# Shaping a minibinder against a BglG family antiterminator

The target was a BglG family transcription antiterminator from Holdemanella, possibly a single domain of it.

Target sequence: YKKNENLNNALLYEVNKFYPNEFKVALKSLDMIQYETGCIMTEDEAGYIAMHFVNAQQNGEEMSQTVKVTKMVEDILHIVEYHYQIKLDENSLNYTRFVTHIRYFARRLFAKELNQDTDDILYQQIRERYPDAYRCVLKVKKYIKENCDIELTNEEMTYFMLHINRVCSRIKS

The site was mostly helical. It combined a hydrophobic patch around Leu122, Tyr159 and Leu162, an aromatic ledge at His101 and Tyr104, and a charged rim including Arg97, Asp119, Arg129 and Arg166. The 64-residue binder faced it with its second and third helices.

Starting design: MSRKDELFKYLKEVISEFGNSELIEAIIEFMNKYFGIDIDDEEGEEYILDQMELFVEFLEDLKK

All structures and effects on binding here were computed from a model of the interface, and none was measured. Each variant was built on the baseline, the best design up to that point, and compared with it.

## The third helix and the arginine rim

I'd call K33E+F58I+D61N a heavy loser for predicted binding. The variant could not be placed reliably on the target. Binder Phe58 had nestled among target Ile126, Tyr130 and Leu162, while binder Lys33 and Asp61 formed salt bridges with target Glu155 and Arg129, respectively. A smaller anchor, a reversed charge and a neutralized acid could each have hurt.

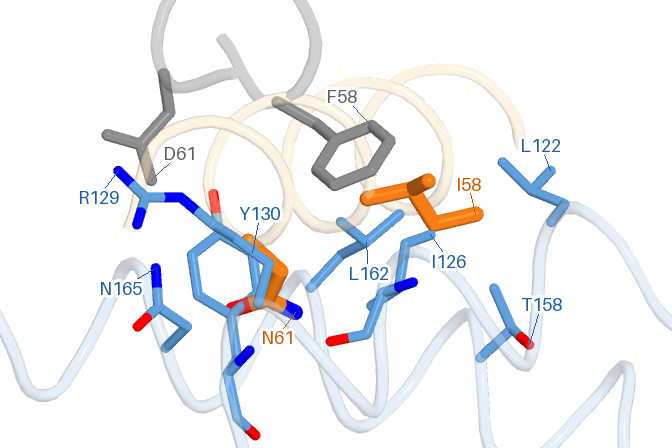
F58I and D61N, laid onto the earlier pose near target Ile126, Arg129, Tyr130 and Leu162, with old side chains gray, new ones orange and target residues blue. In every panel, a dashed line is a polar contact in that particular model; the description keeps to bonds found in a majority of the models.

Under D50N, the interface was predicted to become weaker. Binder Asp50 had bridged target Arg97 and Arg166, and the amide version yielded no dependable pose. Asparagine keeps the shape but drops the charge, which may have mattered in this particular background.

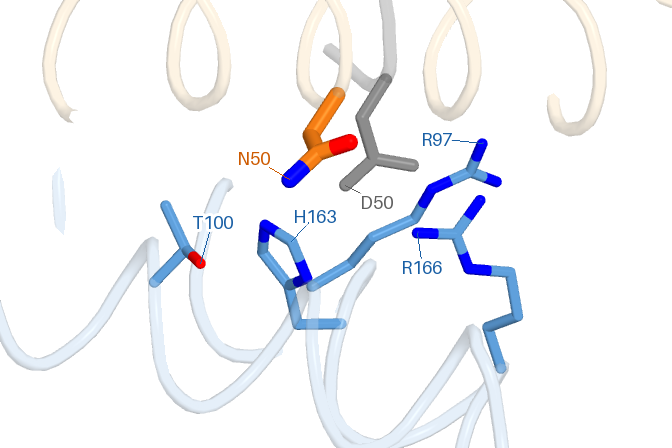
D50N beside target Arg97, Thr100, His163 and Arg166.

L54V was flagged for a possible loss of predicted affinity. Binder Leu54 had rested against target Leu162, His163 and Arg166. The variant's placement was uncertain, but valine is shorter and less comfortable in a helix, so it probably filled that space poorly.

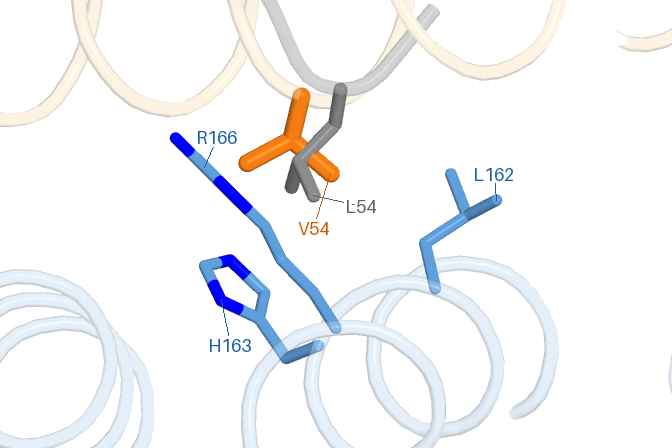
L54V with target Leu162, His163 and Arg166.

## Around Tyr159 and the aromatic ledge

I'd call Y34L a big winner for predicted binding, and it became the baseline. Binder Tyr34 had leaned on target Tyr159, which leucine only grazed. Elsewhere, binder Tyr47 reached target Thr100 and binder Gln51 gained a hydrogen bond to target His101, while other contacts lapsed, including the salt bridge from binder Asp50 to target Arg166. Removing a bulky ring may have let the helices settle differently, though the contacts hardly explained so large a gain.

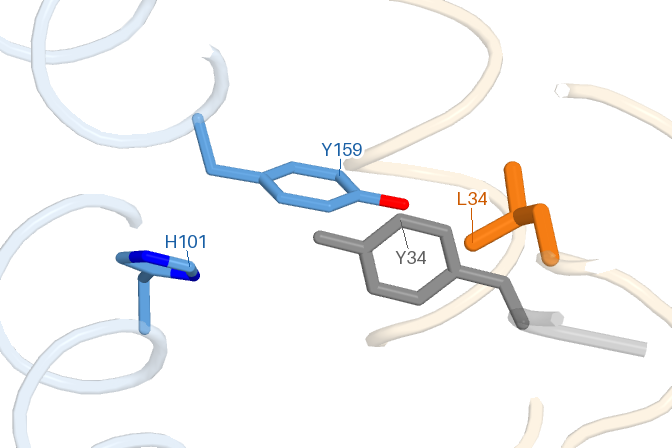
Y34L near target His101 and Tyr159.

Under E29V+I39R+Y47F, the modelled interface became much weaker. Binder Phe47 still lay against target His101 and Tyr104, but without a hydroxyl it lost the hydrogen bond to His101. Binder Val29 gave up a hydrogen bond to target Thr118, and binder Arg39 did not keep isoleucine's contact with target Tyr104. The blame could not be divided among them.

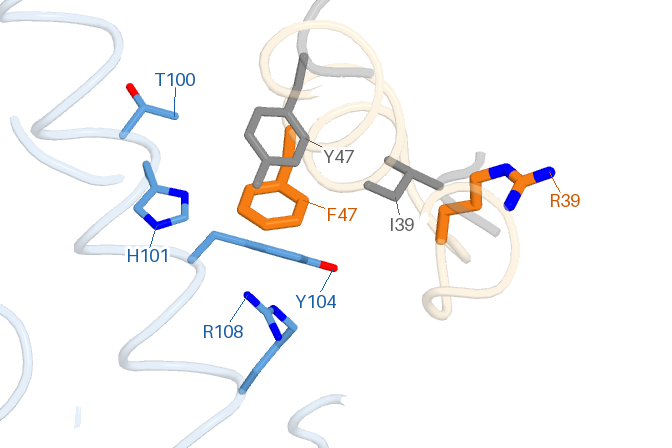
Y47F and I39R by target Thr100, His101, Tyr104 and Arg108.

F30D+E53I+E57D+F58D drew a flag for a large predicted affinity loss, and no credible arrangement emerged. Binder Phe30 and Phe58 had both covered hydrophobic target surface, where burying an aspartate would be costly. The other changes removed the binder acid paired with target Arg97 and shortened the one paired with target Arg166.

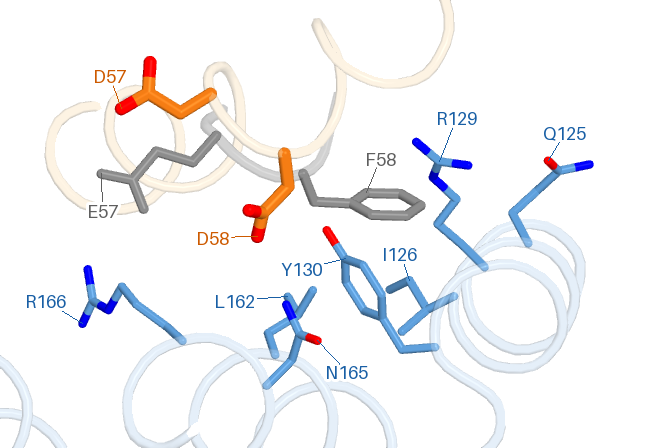
F58D and E57D, laid onto the earlier pose near target Ile126, Arg129, Leu162 and Arg166.

I'd count A26S+K33G+Y47D a heavy loser for predicted binding. Binder Asp47 still hydrogen-bonded to target His101 and touched Tyr104, but lost Thr100 and offered no ring to the ledge. Binder Ser26 found a hydrogen bond to target Asp119, while binder Gly33 surrendered lysine's links to target Gln116 and Glu155. I suspected the missing ring, though it was not tested alone.

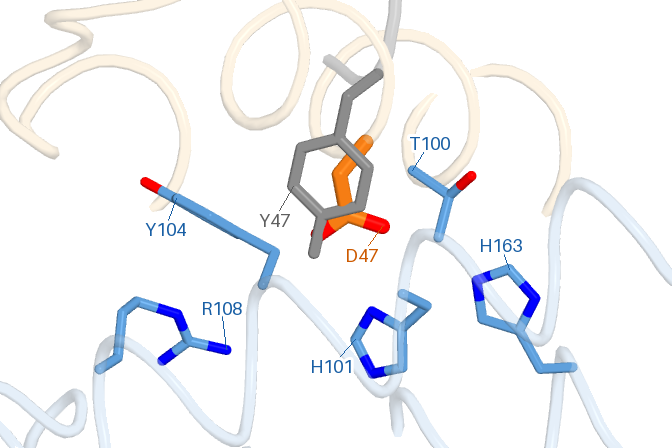
Y47D among target Thr100, His101, Tyr104 and Arg108.

## The hydrophobic patch and its acidic edge

Under L23V+F30H+D50W+F55M, the interface was expected to weaken. Binder His30 hydrogen-bonded to target Glu155 and Tyr159, binder Met55 spread from target Leu122 to Tyr159 and Leu162, and binder Val23 met target Gln125. However, binder Trp50 lay against target Arg97 without the former salt bridge, and binder Gln51 lost its bond to target His101. The new contacts apparently did not repay those losses or the added polarity beside the patch.

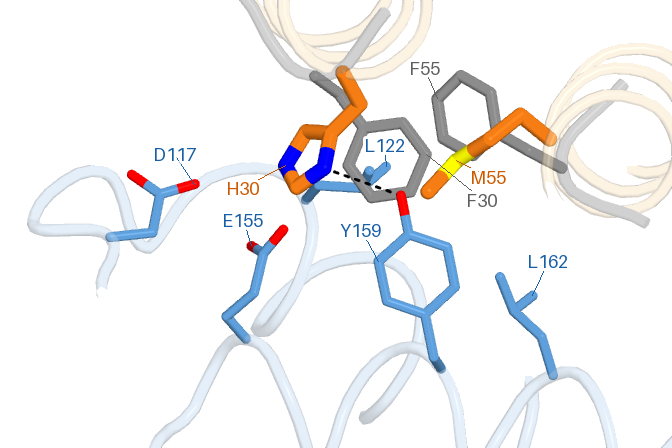
F30H and F55M near target Leu122, Glu155, Tyr159 and Leu162.

The flag on R3D+D50Q+F58Y was a possible steep drop in computed affinity. Replacing binder Arg3 should have relieved repulsion from target Arg97, yet the variant had no trustworthy pose. Binder Gln50 could not form a salt bridge, and the hydroxyl of binder Tyr58 may have crowded the pocket that phenylalanine had filled.

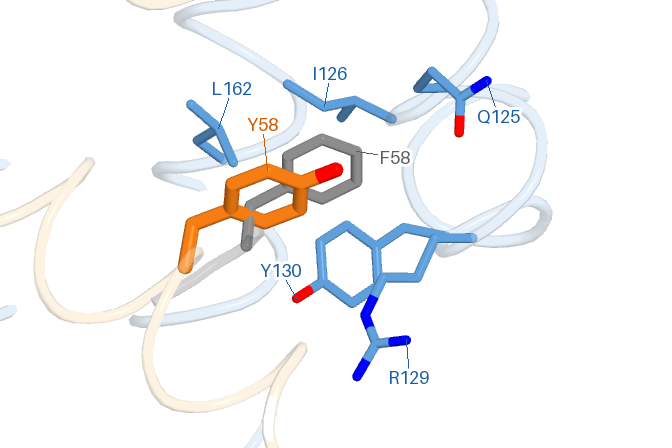
F58Y surrounded by target Gln125, Ile126, Arg129, Tyr130 and Leu162.

I'd call E29R+F30Q+K33G a loser for predicted binding. Binder Arg29 turned a like-charge encounter with target Asp119 into a salt bridge, and binder Gln30 hydrogen-bonded to target Glu155 and Tyr159. Against that, binder Gly33 lost the salt bridge to target Glu155, and a polar amide replaced a ring beside target Leu122. That last exchange was a plausible cost, but it was not isolated.

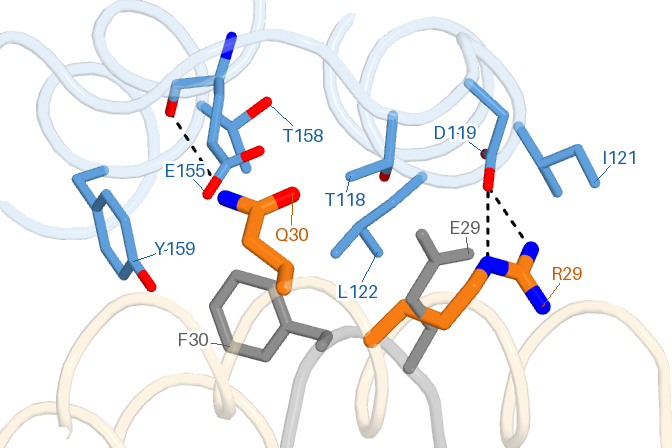
F30Q and E29R beside target Asp119, Leu122, Glu155 and Tyr159.

Under A26S+E29R+F30M+D50N, the interface was predicted to become stronger, and all four changes entered the baseline. Binder Ser26 and Arg29 engaged target Asp119 through a hydrogen bond and a salt bridge. Binder Met30 kept a nonpolar side chain against target Leu122 and Tyr159 and also reached Glu155, while binder Asn50 hydrogen-bonded to target Arg97 and Arg166. No single change could take the credit. Still, D50N had lost on its own, and A26S and E29R had appeared in losing variants, so their company evidently mattered.

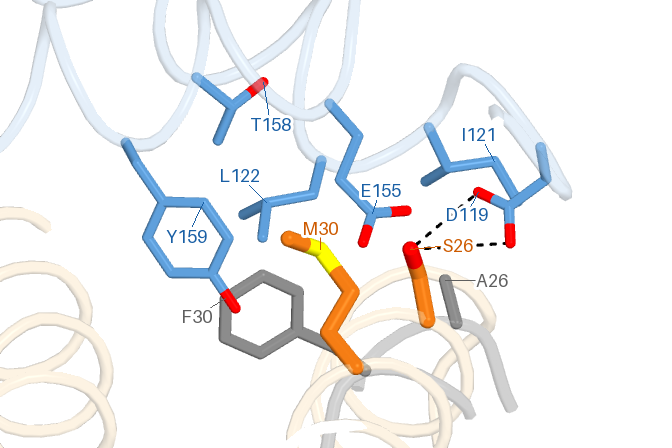
F30M and A26S with target Asp119, Ile121, Leu122 and Tyr159.

## The loop and the flanks of the interface

E17L+K33G+D41E was flagged for a possible gain in predicted affinity and became the next baseline. Binder Asp41 had made no lasting contact, but the longer glutamate reached target Tyr104, lying against it and forming a hydrogen bond. Binder Glu43 also gained a salt bridge to target Arg103. Binder position 17 stayed clear of the target, and binder Gly33 merely brushed target Asn115, so lysine's bonds to target Gln116 and Glu155 proved dispensable here. The loop's extra reach was a reasonable, unproven explanation.

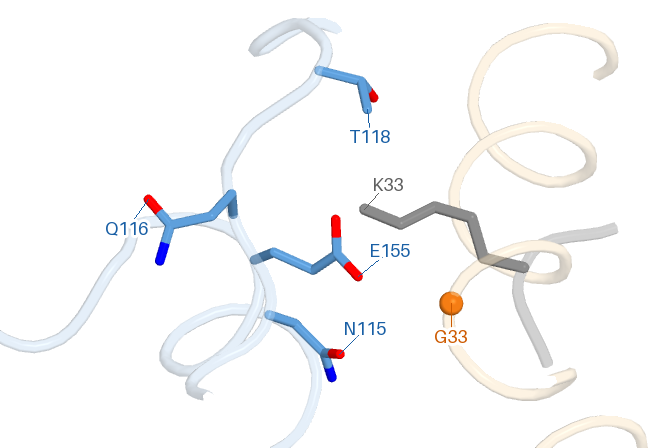
K33G near target Asn115, Gln116, Thr118 and Glu155.

I'd rate L34I+Y47T+E57M+L62P a severe loser for predicted binding. Its position on the target was unresolved. Threonine could hardly cover target His101 and Tyr104 as binder Tyr47 had, and binder Met57 could not keep the salt bridge to target Arg166. Binder Leu34 and Leu62 had been marginal contacts, but a branched isoleucine and a proline might have disturbed their helices.

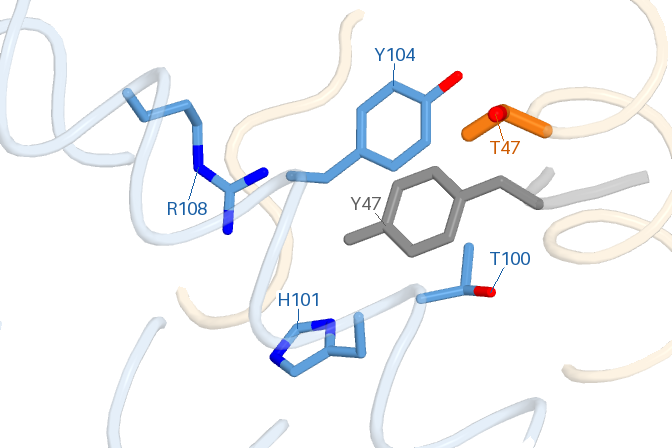
Y47T, laid onto the earlier pose by target Thr100, His101, Tyr104 and Arg108.

Under F18S, the computed interface became far weaker. Neither residue at this position in the binder's first helix made sustained contact with the target, and the only loss was binder Glu41's packing against target Tyr104. That explained little. I inferred that the phenylalanine supported the binder's own core.

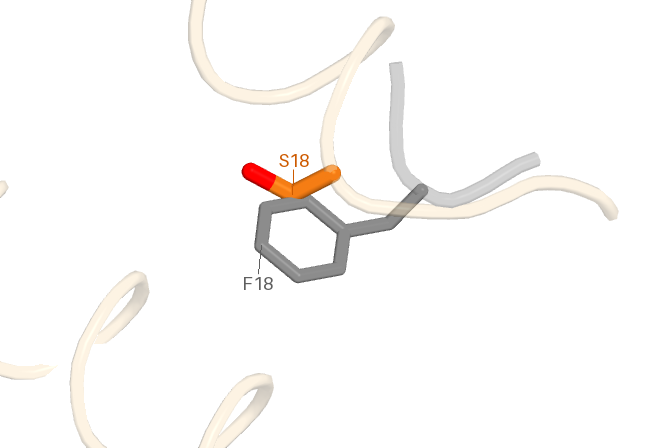
F18S, with no target residue close enough to be drawn.

## The charged rim and the patch beside it

The call on E41D+N50D+E53D+D61S was probably no real difference in predicted affinity, so the baseline stayed. Binder Asp50 formed salt bridges with target Arg97 and Arg166, and binder Asp53 kept the one to Arg97. Binder Ser61 retained hydrogen bonding to target Arg129 but lost the salt bridge and the bond to Tyr130. Binder Asp41 fell back from target Tyr104, and binder Glu57 parted from target Arg166. Gains and losses may simply have cancelled.

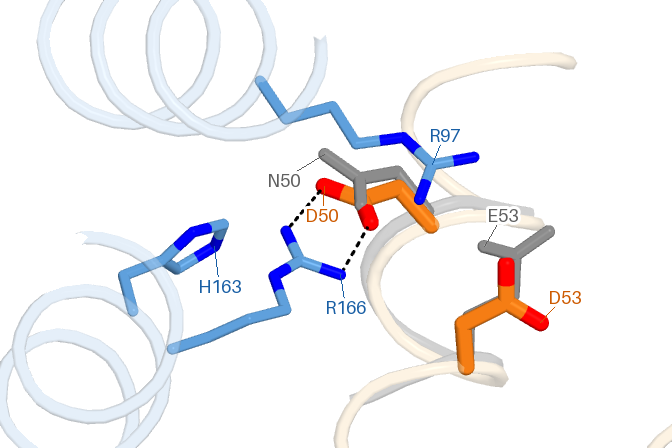
N50D and E53D facing target Arg97, His163 and Arg166.

I'd call E53M+L54M+F55L+D61Q a major loser for predicted binding. Binder Met54 kept leucine's neighbors, but binder Leu55 only skimmed target Leu122, Tyr159 and Leu162, where phenylalanine had sat firmly. Binder Met53 and Gln61 lost the salt bridges to target Arg97 and Arg129, and binder Glu41 and Gly44 let go of target Tyr104. Patch and rim thus seemed to suffer together.

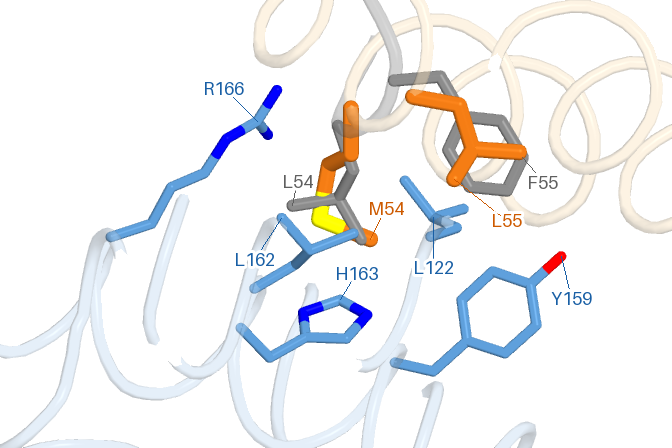
L54M and F55L against target Leu122, Tyr159, Leu162, His163 and Arg166.

## What the target wants from a binder

The best design was the E17L+K33G+D41E variant, which also carried Y34L and A26S+E29R+F30M+D50N. It was predicted to bind far better than the start, with a confidently modelled interface.

Final design: MSRKDELFKYLKEVISLFGNSELIESIIRMMNGLFGIDIDEEEGEEYILNQMELFVEFLEDLKK

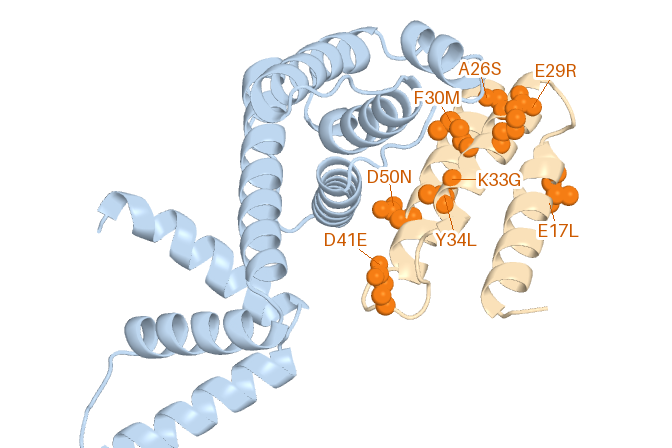
The final complex, with the target pale blue, the binder pale orange and side chains that differ from the start as orange spheres.

The predictions favored substantial nonpolar side chains over the target's Leu122, Tyr159 and Leu162 patch, supplied by binder Met30, Leu54, Phe55 and Phe58. They also favored binder Tyr47, offering both a ring and a hydroxyl to the target's His101 and Tyr104 ledge. Every variant replacing binder Tyr47 or Phe58 fared far worse, although always with other changes present. At binder position 34, leucine was strongly preferred to tyrosine.

Around the rim, the favored design matched the target's polarity. Binder Ser26 and Arg29 met target Asp119, binder Gln51 bonded to target His101 and His163, and binder Glu41 reached target Tyr104. Binder acids at 43, 53, 57 and 61 paired with target Arg103, Arg97, Arg166 and Arg129, respectively. This rim tolerated some exchange, with either asparagine or aspartate workable at binder position 50, depending on context.

The predictions argued against shortening binder Leu54 to valine, putting polar residues at binder position 30, or removing several rim acids while thinning the hydrophobic contact. They also warned against swapping binder Phe18 for a small polar residue, even though it made no lasting contact with the target.